# Substitutions in a nanobody against a ricin B lectin domain

The target is a ricin B lectin domain-containing protein from Candolleomyces.

Target sequence: MALVVGKKIITNVQHFNRVADLEGSAVNAPIIGFKRHGQANQIFNFEPTENTQVKISIRVGNQDVYVASVDPSAGAPLRGVDGGVFSLYTVHQRPGEVFKISIESGGRDLFWTLENDAEKTRVTLQPENGGANQLWAPEAV

Starting nanobody, numbered sequentially along the chain: QVQLQESGGGLVQAGGSLRLSCAASGSISSKSPMGWYRQAPGKQREFVAISYRAVLNPAGSVKGRFTISRDNAKNTVYLQMNSLEPEDTAVYYCNVKNRFDFYWGQGTQVTVSA

A model of the two together, with the target as the first chain:
């Protein structure tokens, strides 16, 4: 399977009524789980870098913001930030056209996680839990 | 338009087993996510298990006791529930999402007596 590259809407596998969404299409807003509508704030551009890591951006008006966690720790939110700030993520492809997204912090991997299906629940970084709430299904845009 | 037909609920003593079935018909495919949720009296509906693409994943709270499986030829998901405990008592709901809409079944009652 090819790495996840380019523009995707990504659906949480456990909470499959939710996609990743930059709240309010706003700079410095959190990434949340939200009902799919397909607008720009749900389109995540996976931009490859060296060593199989990616930068991940969302279009906001005339600019791109990047998904970042400045001091990643368990429970930390993800935000779309401007000013050239970004985080590097590792995409872990899994059988069935699904994937996990991680960032290393303190010698540990933390994964993009949606804890429940309540509207606007923040996507957070969490230690690996073996559950489908850390799996995401891409849809090409 | 999608229809869900749930079956297999009932009364069982603690330690027993039940197998729930949910057959989906209408505008769905083998790629449509299907899952099981449950709701006990006075509690919010909680996730039990998911069948989505190649993922067959029970919730952590029931891992090792509950197994989800899927028969794509029949568009049917099954929930095998073993080692049942009274706290598993709930109405169990099947759900499915097609490209446009999200559908719930009517639910099937599972009651586990001490």
């Amino acid at each position: 399977m090819a790495l996840v590259v380019g523009k995707k809407i990504i659906t949480n596998v456990q909470h499959f009524n939710r996609v990743a969404d930059l709240e309010g299409s706003a700079v410095n807003a959190p990434i949340i789980g939200f009902k799919r509508h397909g607008q720009a704030n749900q389109i995540f551009n996976f931009e490859p870098t060296e060593n199989t890591q990616v930068k991940i951006s969302i279009r906001v008006g005339n600019q791109d913001v990047y998904v970042a966690s400045v001091d990643p720790s368990a429970g930390a939110p993800l935000r779309g930030v401007d000013g050239g700030v970004f985080s590097l993520y590792t995409v872990h492809q899994r059988p069935g056209e699904v994937f996990k997204i991680s960032i290393e912090s303190g010698g540990r991997d933390l994964f993009w996680t949606l804890e429940n299906d309540a509207e606007k629940t923040r996507v957070t970084l969490q230690p690996e839990n073996g559950g489908a709430n850390q799996l995401w299904a891409p849809e090409a845009v | 338009q999608v229809q869900l037909q749930e079956s297999g609920g009932g009364l069982v003593q603690a330690g027993g087993s039940l197998r729930l079935s949910c057959a989906a018909s209408g505008s769905i495919s083998s790629k449509s996510p299907m899952g099981w949720y449950r709701q006990a009296p006075g509690k919010q509906r909680e996730f039990v298990a998911i069948s989505y693409r190649a993922v067959l994943n029970p919730a952590g709270s029931v891992k090792g006791r509950f197994t989800i499986s899927r028969d794509n030829a029949k568009n049917t998901v099954y929930l095998q529930m073993n080692s049942l405990e009274p706290e598993d008592t709930a109405v169990y709901y099947c759900n499915v999402k097609n490209r446009f809409d999200f559908y719930w079944g009517q639910g099937t009652q599972v009651t586990v007596s001490a």

Every structure and effect on binding here is computed from a model's assessment of the interface, not measured.

## CDR1 and CDR2

The starting nanobody, our first baseline, has no reliable placement on the target and so no contacts to consult. If we introduce I50P and Y52W in its CDR2, should it improve? No, expect a decline. The placement stays uncertain, leaving the result unexplained.

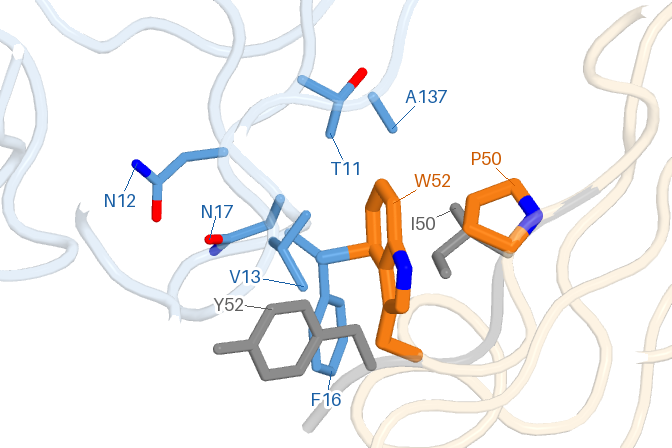
I50P and Y52W near target V13 and F16, with the old binder laid onto the new pose, old side chains gray, new ones orange and target residues blue. Each close-up shows one of several predicted models, with close polar atoms joined by dashes; a bond that most other predictions lack is treated as absent in the text.

Are P33D and G35P, at CDR1 positions also without known contacts, favourable or unfavourable? Unfavourable, by prediction. No clear interface emerges, though moving a proline may strain the backbone.

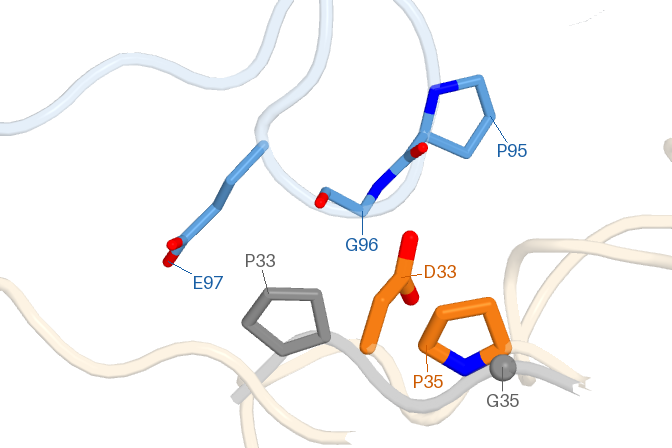
P33D and G35P near target P95, G96 and E97, with the old binder laid onto the new pose.

Would K31R in CDR1 and A54E in CDR2, again without known contacts, be a gain or a loss? A predicted gain, and this becomes the baseline. Binder R31 forms a salt bridge with target E97, while E54 rests against target G96 and hydrogen-bonds to its backbone. Either or both may anchor the nanobody on this loop.

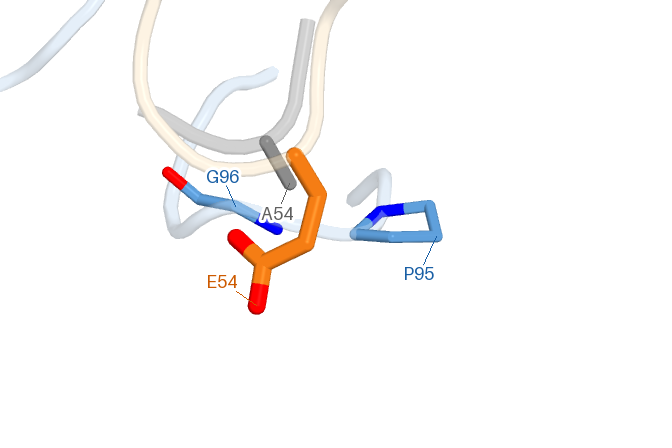
A54E beside target P95 and G96.

## Target F16 and the surrounding loops

Binder I50 touches target F16, and F102 in CDR3 touches target F16 and N17. Would an I50P and F102W variant bind less well than the baseline? Yes, far less well in the model. It has no dependable placement; proline may distort the strand, or tryptophan may crowd the contact.

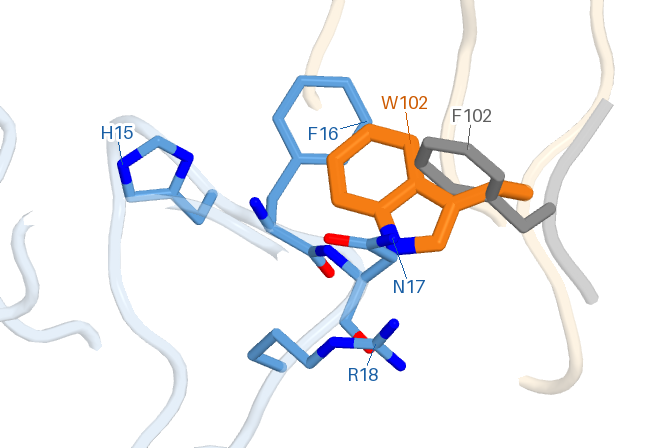
F102W near target F16 and N17, laid onto the earlier pose.

R53M replaces an arginine that forms a salt bridge with target E97 and hydrogen-bonds to its backbone, while F102I alters the contact with target F16 and N17. Should we expect improvement? No, a decline is predicted. The docking becomes uncertain, plausibly because methionine cannot supply either polar interaction.

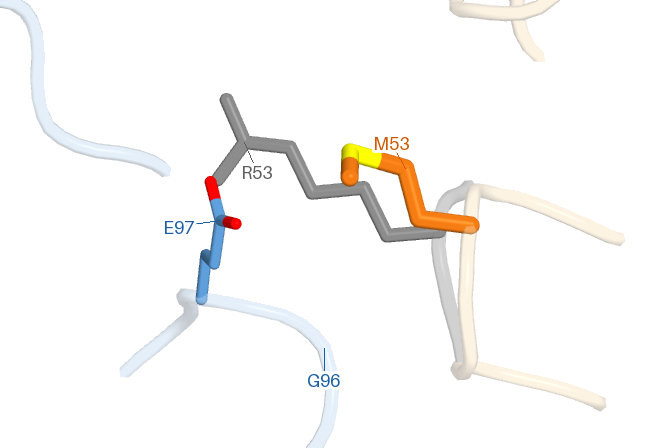
R53M beside target G96 and E97.

Binder I50 lies against target F16, whereas F100 has no lasting partner. Are I50W and F100W favourable or unfavourable? Strongly unfavourable, as computed. No trustworthy complex remains, perhaps because tryptophan is too large for position 50.

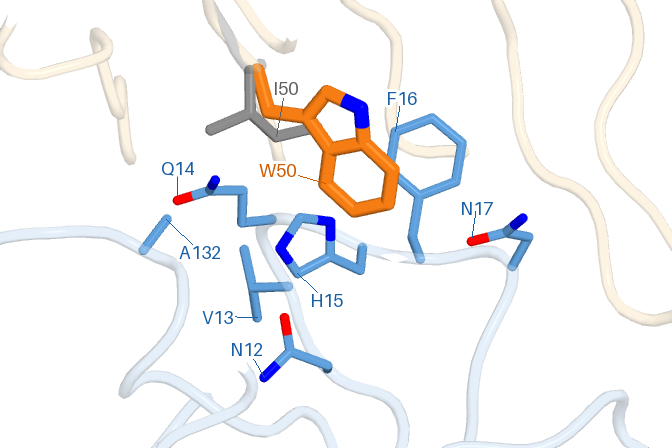
I50W near target V13, Q14 and F16, laid onto the earlier pose.

Binder P33 and K97 both press on target F16. Would P33T with K97I be a gain or a loss? A large predicted loss, with no settled interface. Proline's ring and lysine's flexible hydrocarbon stem may fit the aromatic ring better than these branched replacements.

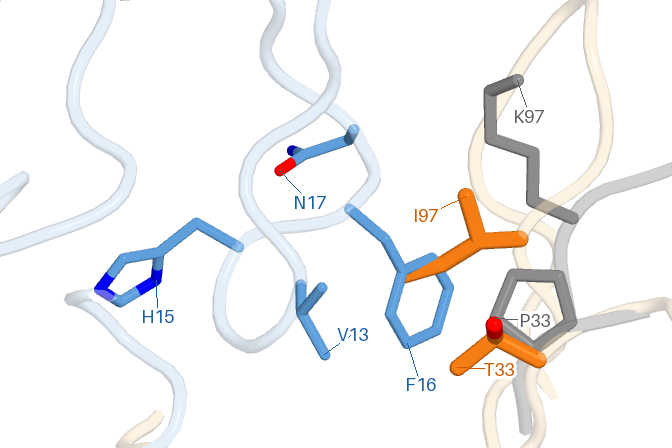
P33T and K97I around target F16, laid onto the earlier pose.

P33I changes that same neighbour of target F16, and N57L replaces an asparagine that touches target A132 and hydrogen-bonds to its backbone. Would this variant bind less well? Yes, much less well, by prediction. Its position is unresolved. Losing the rigid proline may be responsible, but this round cannot separate the substitutions.

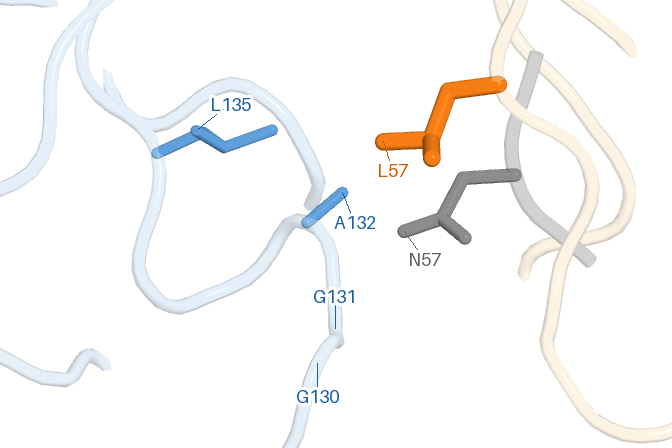
N57L near target G131, A132 and L135.

If we introduce K97W and F102L, where both original residues touch target F16 and F102 also reaches target N17, should the binder improve? No, expect a decline. The model cannot place it reliably, possibly because bulky tryptophan fits poorly where lysine can bend.

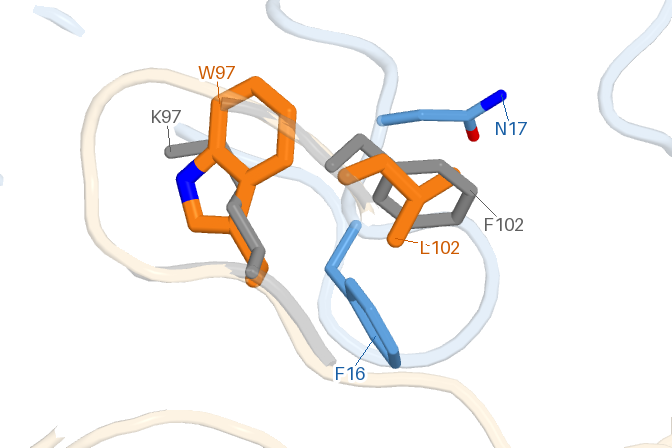
K97W and F102L beside target F16 and N17.

Binder E54 hydrogen-bonds to target G96, and N95 sits against target F16. Are E54S and N95I favourable or unfavourable? The prediction is unfavourable, and the contacts become unclear. Serine may fall short of the target backbone, or isoleucine may fit poorly beside the ring.

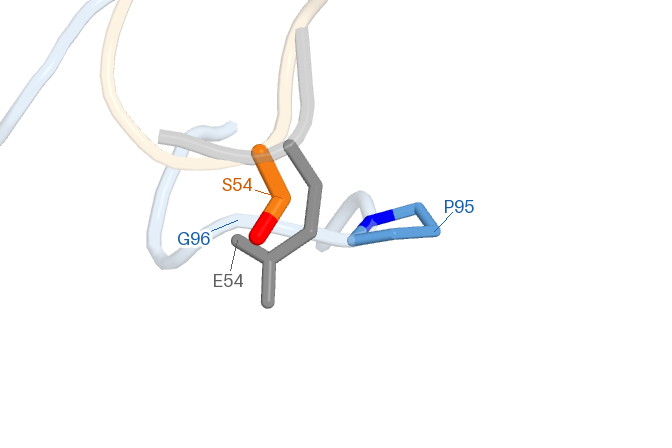
E54S beside target P95 and G96.

Binder G35 only grazes target F16, which I50 contacts more fully. Would G35L with I50M be a gain or a loss? A large computed loss. No firm arrangement survives, suggesting that there may be little room for a side chain at position 35.

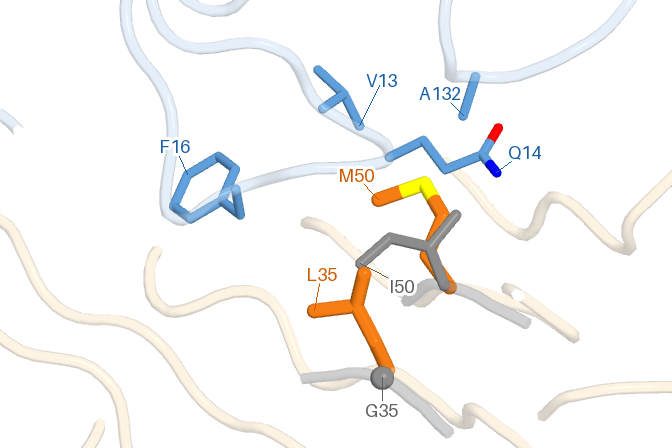
G35L and I50M near target V13, Q14 and F16.

## CDR2 and its partner loops

N57R changes the residue hydrogen-bonded to target A132, and R99H changes one without a steady contact. Would the variant bind less well? No, it is predicted to bind about as well, and the baseline stays. Binder R57 touches target A132 without the hydrogen bond, and H99 remains unengaged, so that bond appears dispensable.

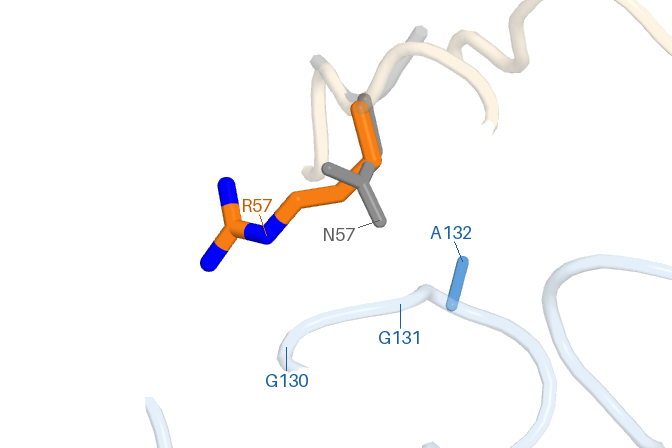
N57R beside target G130, G131 and A132.

Binder Y52 covers target V13 and A137, while F102 meets target F16 and N17. Should Y52G with F102S improve the binder? No, expect a steep decline. The interface loses definition, probably because glycine and serine offer little nonpolar surface in place of the rings.

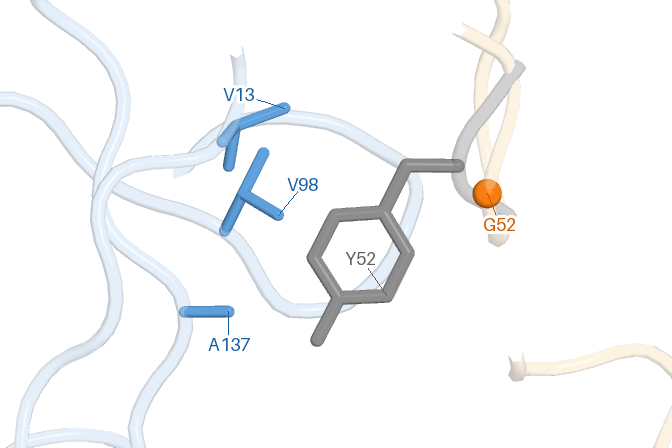
Y52G near target V13, V98 and A137, laid onto the earlier pose.

Y52L puts leucine at the contact with target V13 and A137, and E54T shortens the residue bonded to target G96. Is the pair favourable or unfavourable? Very unfavourable in the model, with no convincing placement. Leucine may not replace a broad ring, and threonine may lack glutamate's reach.

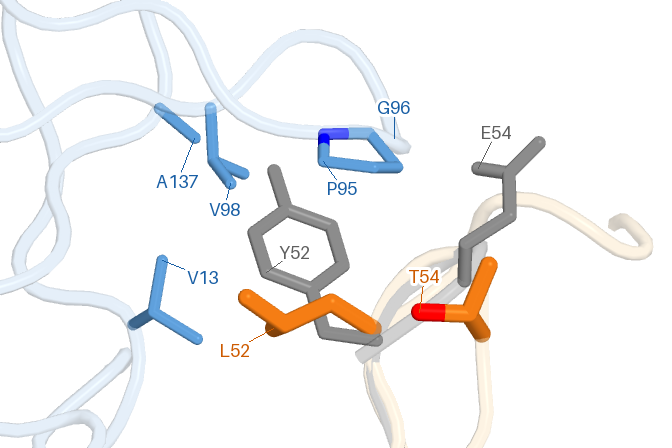
Y52L and E54T near target V13, G96 and A137, laid onto the earlier pose.

Would I50L, at the contact with target F16, and F100L, at an unengaged position, be a gain or a loss? A predicted loss. The docking is again doubtful, hinting that even the branching at position 50 matters, although F100L could contribute.

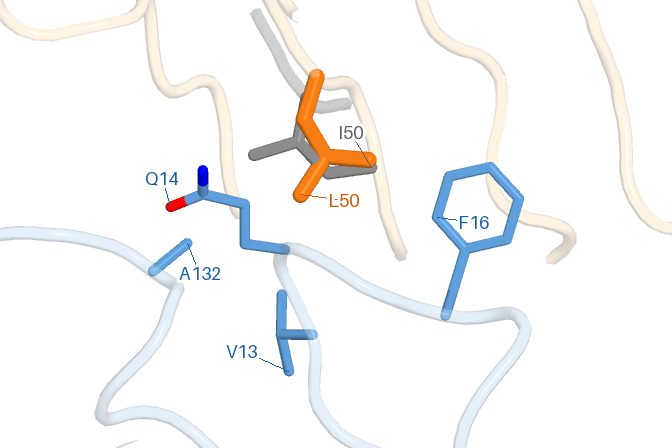
I50L near target V13, Q14 and F16.

Binder R31 pairs with target E97, and P33 touches target F16. Would an R31H and P33I variant bind less well? Yes, far weaker binding is expected, and its contacts cannot be assigned. Histidine, shorter and mostly neutral, probably forfeits the salt bridge, and every round replacing P33 has fared worse.

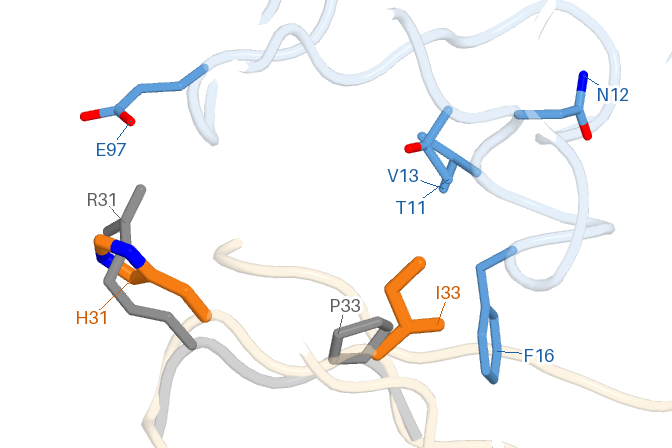
R31H and P33I near target E97 and F16, laid onto the earlier pose.

Binder N57 hydrogen-bonds to target A132, and F102 contacts target F16 and N17. If we introduce N57L with F102L, should we expect improvement? Yes, a large one is predicted, and this becomes the baseline. Binder L57 touches target A132 without the bond, and L102 keeps contact with target F16. Binder R53 also gains contact with target A137 and a hydrogen bond to the backbone of target P138.

The leucines may let the nanobody settle more snugly. Each appears in an earlier losing round, which suggests that their partners there, P33I and K97W, are the liabilities.

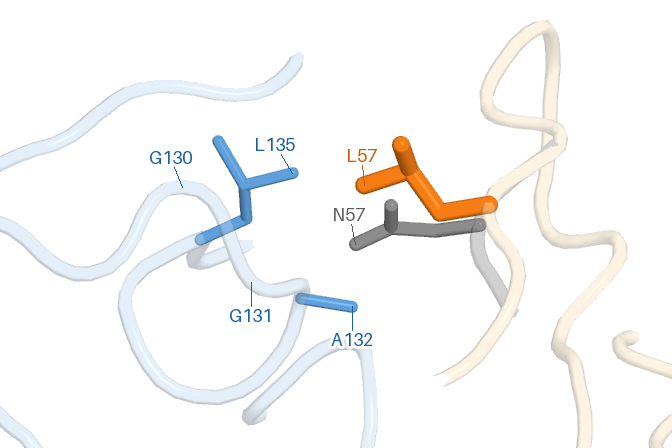
N57L near target G131, A132 and L135.

Binder Y52 now touches target T11, V13, F16 and A137, while F100 still has no steady partner. Are Y52F and F100H favourable or unfavourable? Favourable, by prediction, and both are kept. Binder F52 retains those contacts and adds target V98, while H100 stays unengaged. Binder R53 loses its links to target A137 and P138, and binder V55 leaves target V13. Dropping the hydroxyl may suit this largely nonpolar patch, though neither substitution is tested alone.

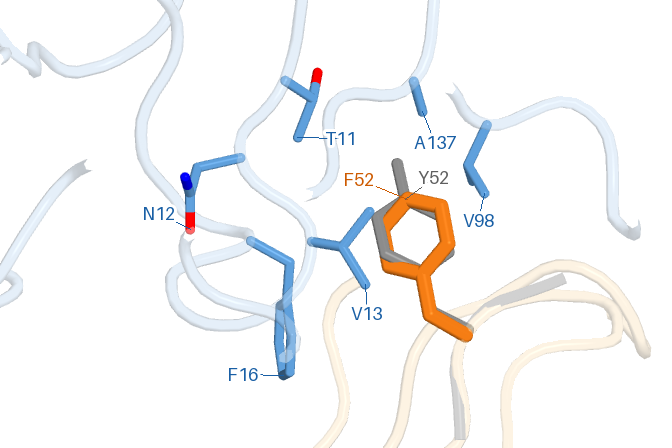
Y52F among target T11, V13, F16, V98 and A137.

## The whole interface

The best design overall carries K31R, Y52F, A54E, N57L, F100H and F102L. It is predicted to bind far better than the start, with a confidently modelled interface.

Final sequence: QVQLQESGGGLVQAGGSLRLSCAASGSISSRSPMGWYRQAPGKQREFVAISFREVLLPAGSVKGRFTISRDNAKNTVYLQMNSLEPEDTAVYYCNVKNRHDLYWGQGTQVTVSA

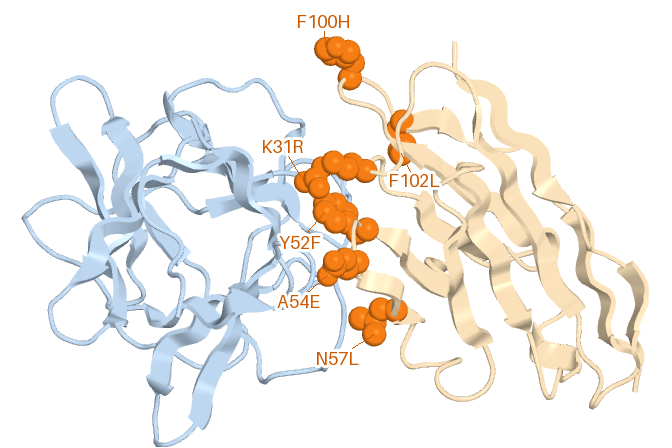
The final complex, with the target pale blue, the binder pale orange and side chains that differ from the start as orange spheres.

The predictions favour a close fit around target F16, supplied by binder P33, I50, F52, N95, K97 and L102. An aromatic ring at binder position 52 also spans target T11, V13, V98 and A137. Nonpolar binder residues extend the interface: F47 against target Q14, V55 against target V98 and L135, and L57 against target A132, where a hydrogen bond seems unnecessary.

At target G96 and E97, the predictions favour long, charged side chains: arginines at binder positions 31 and 53 for salt bridges, and glutamate at 54 to reach the backbone.

Because the substitutions come in pairs, individual preferences remain inferences. The predictions argue against replacing binder P33 or I50, enlarging G35, putting tryptophan around target F16, removing the ring at position 52, or shortening the charged residues that hold the target's loop.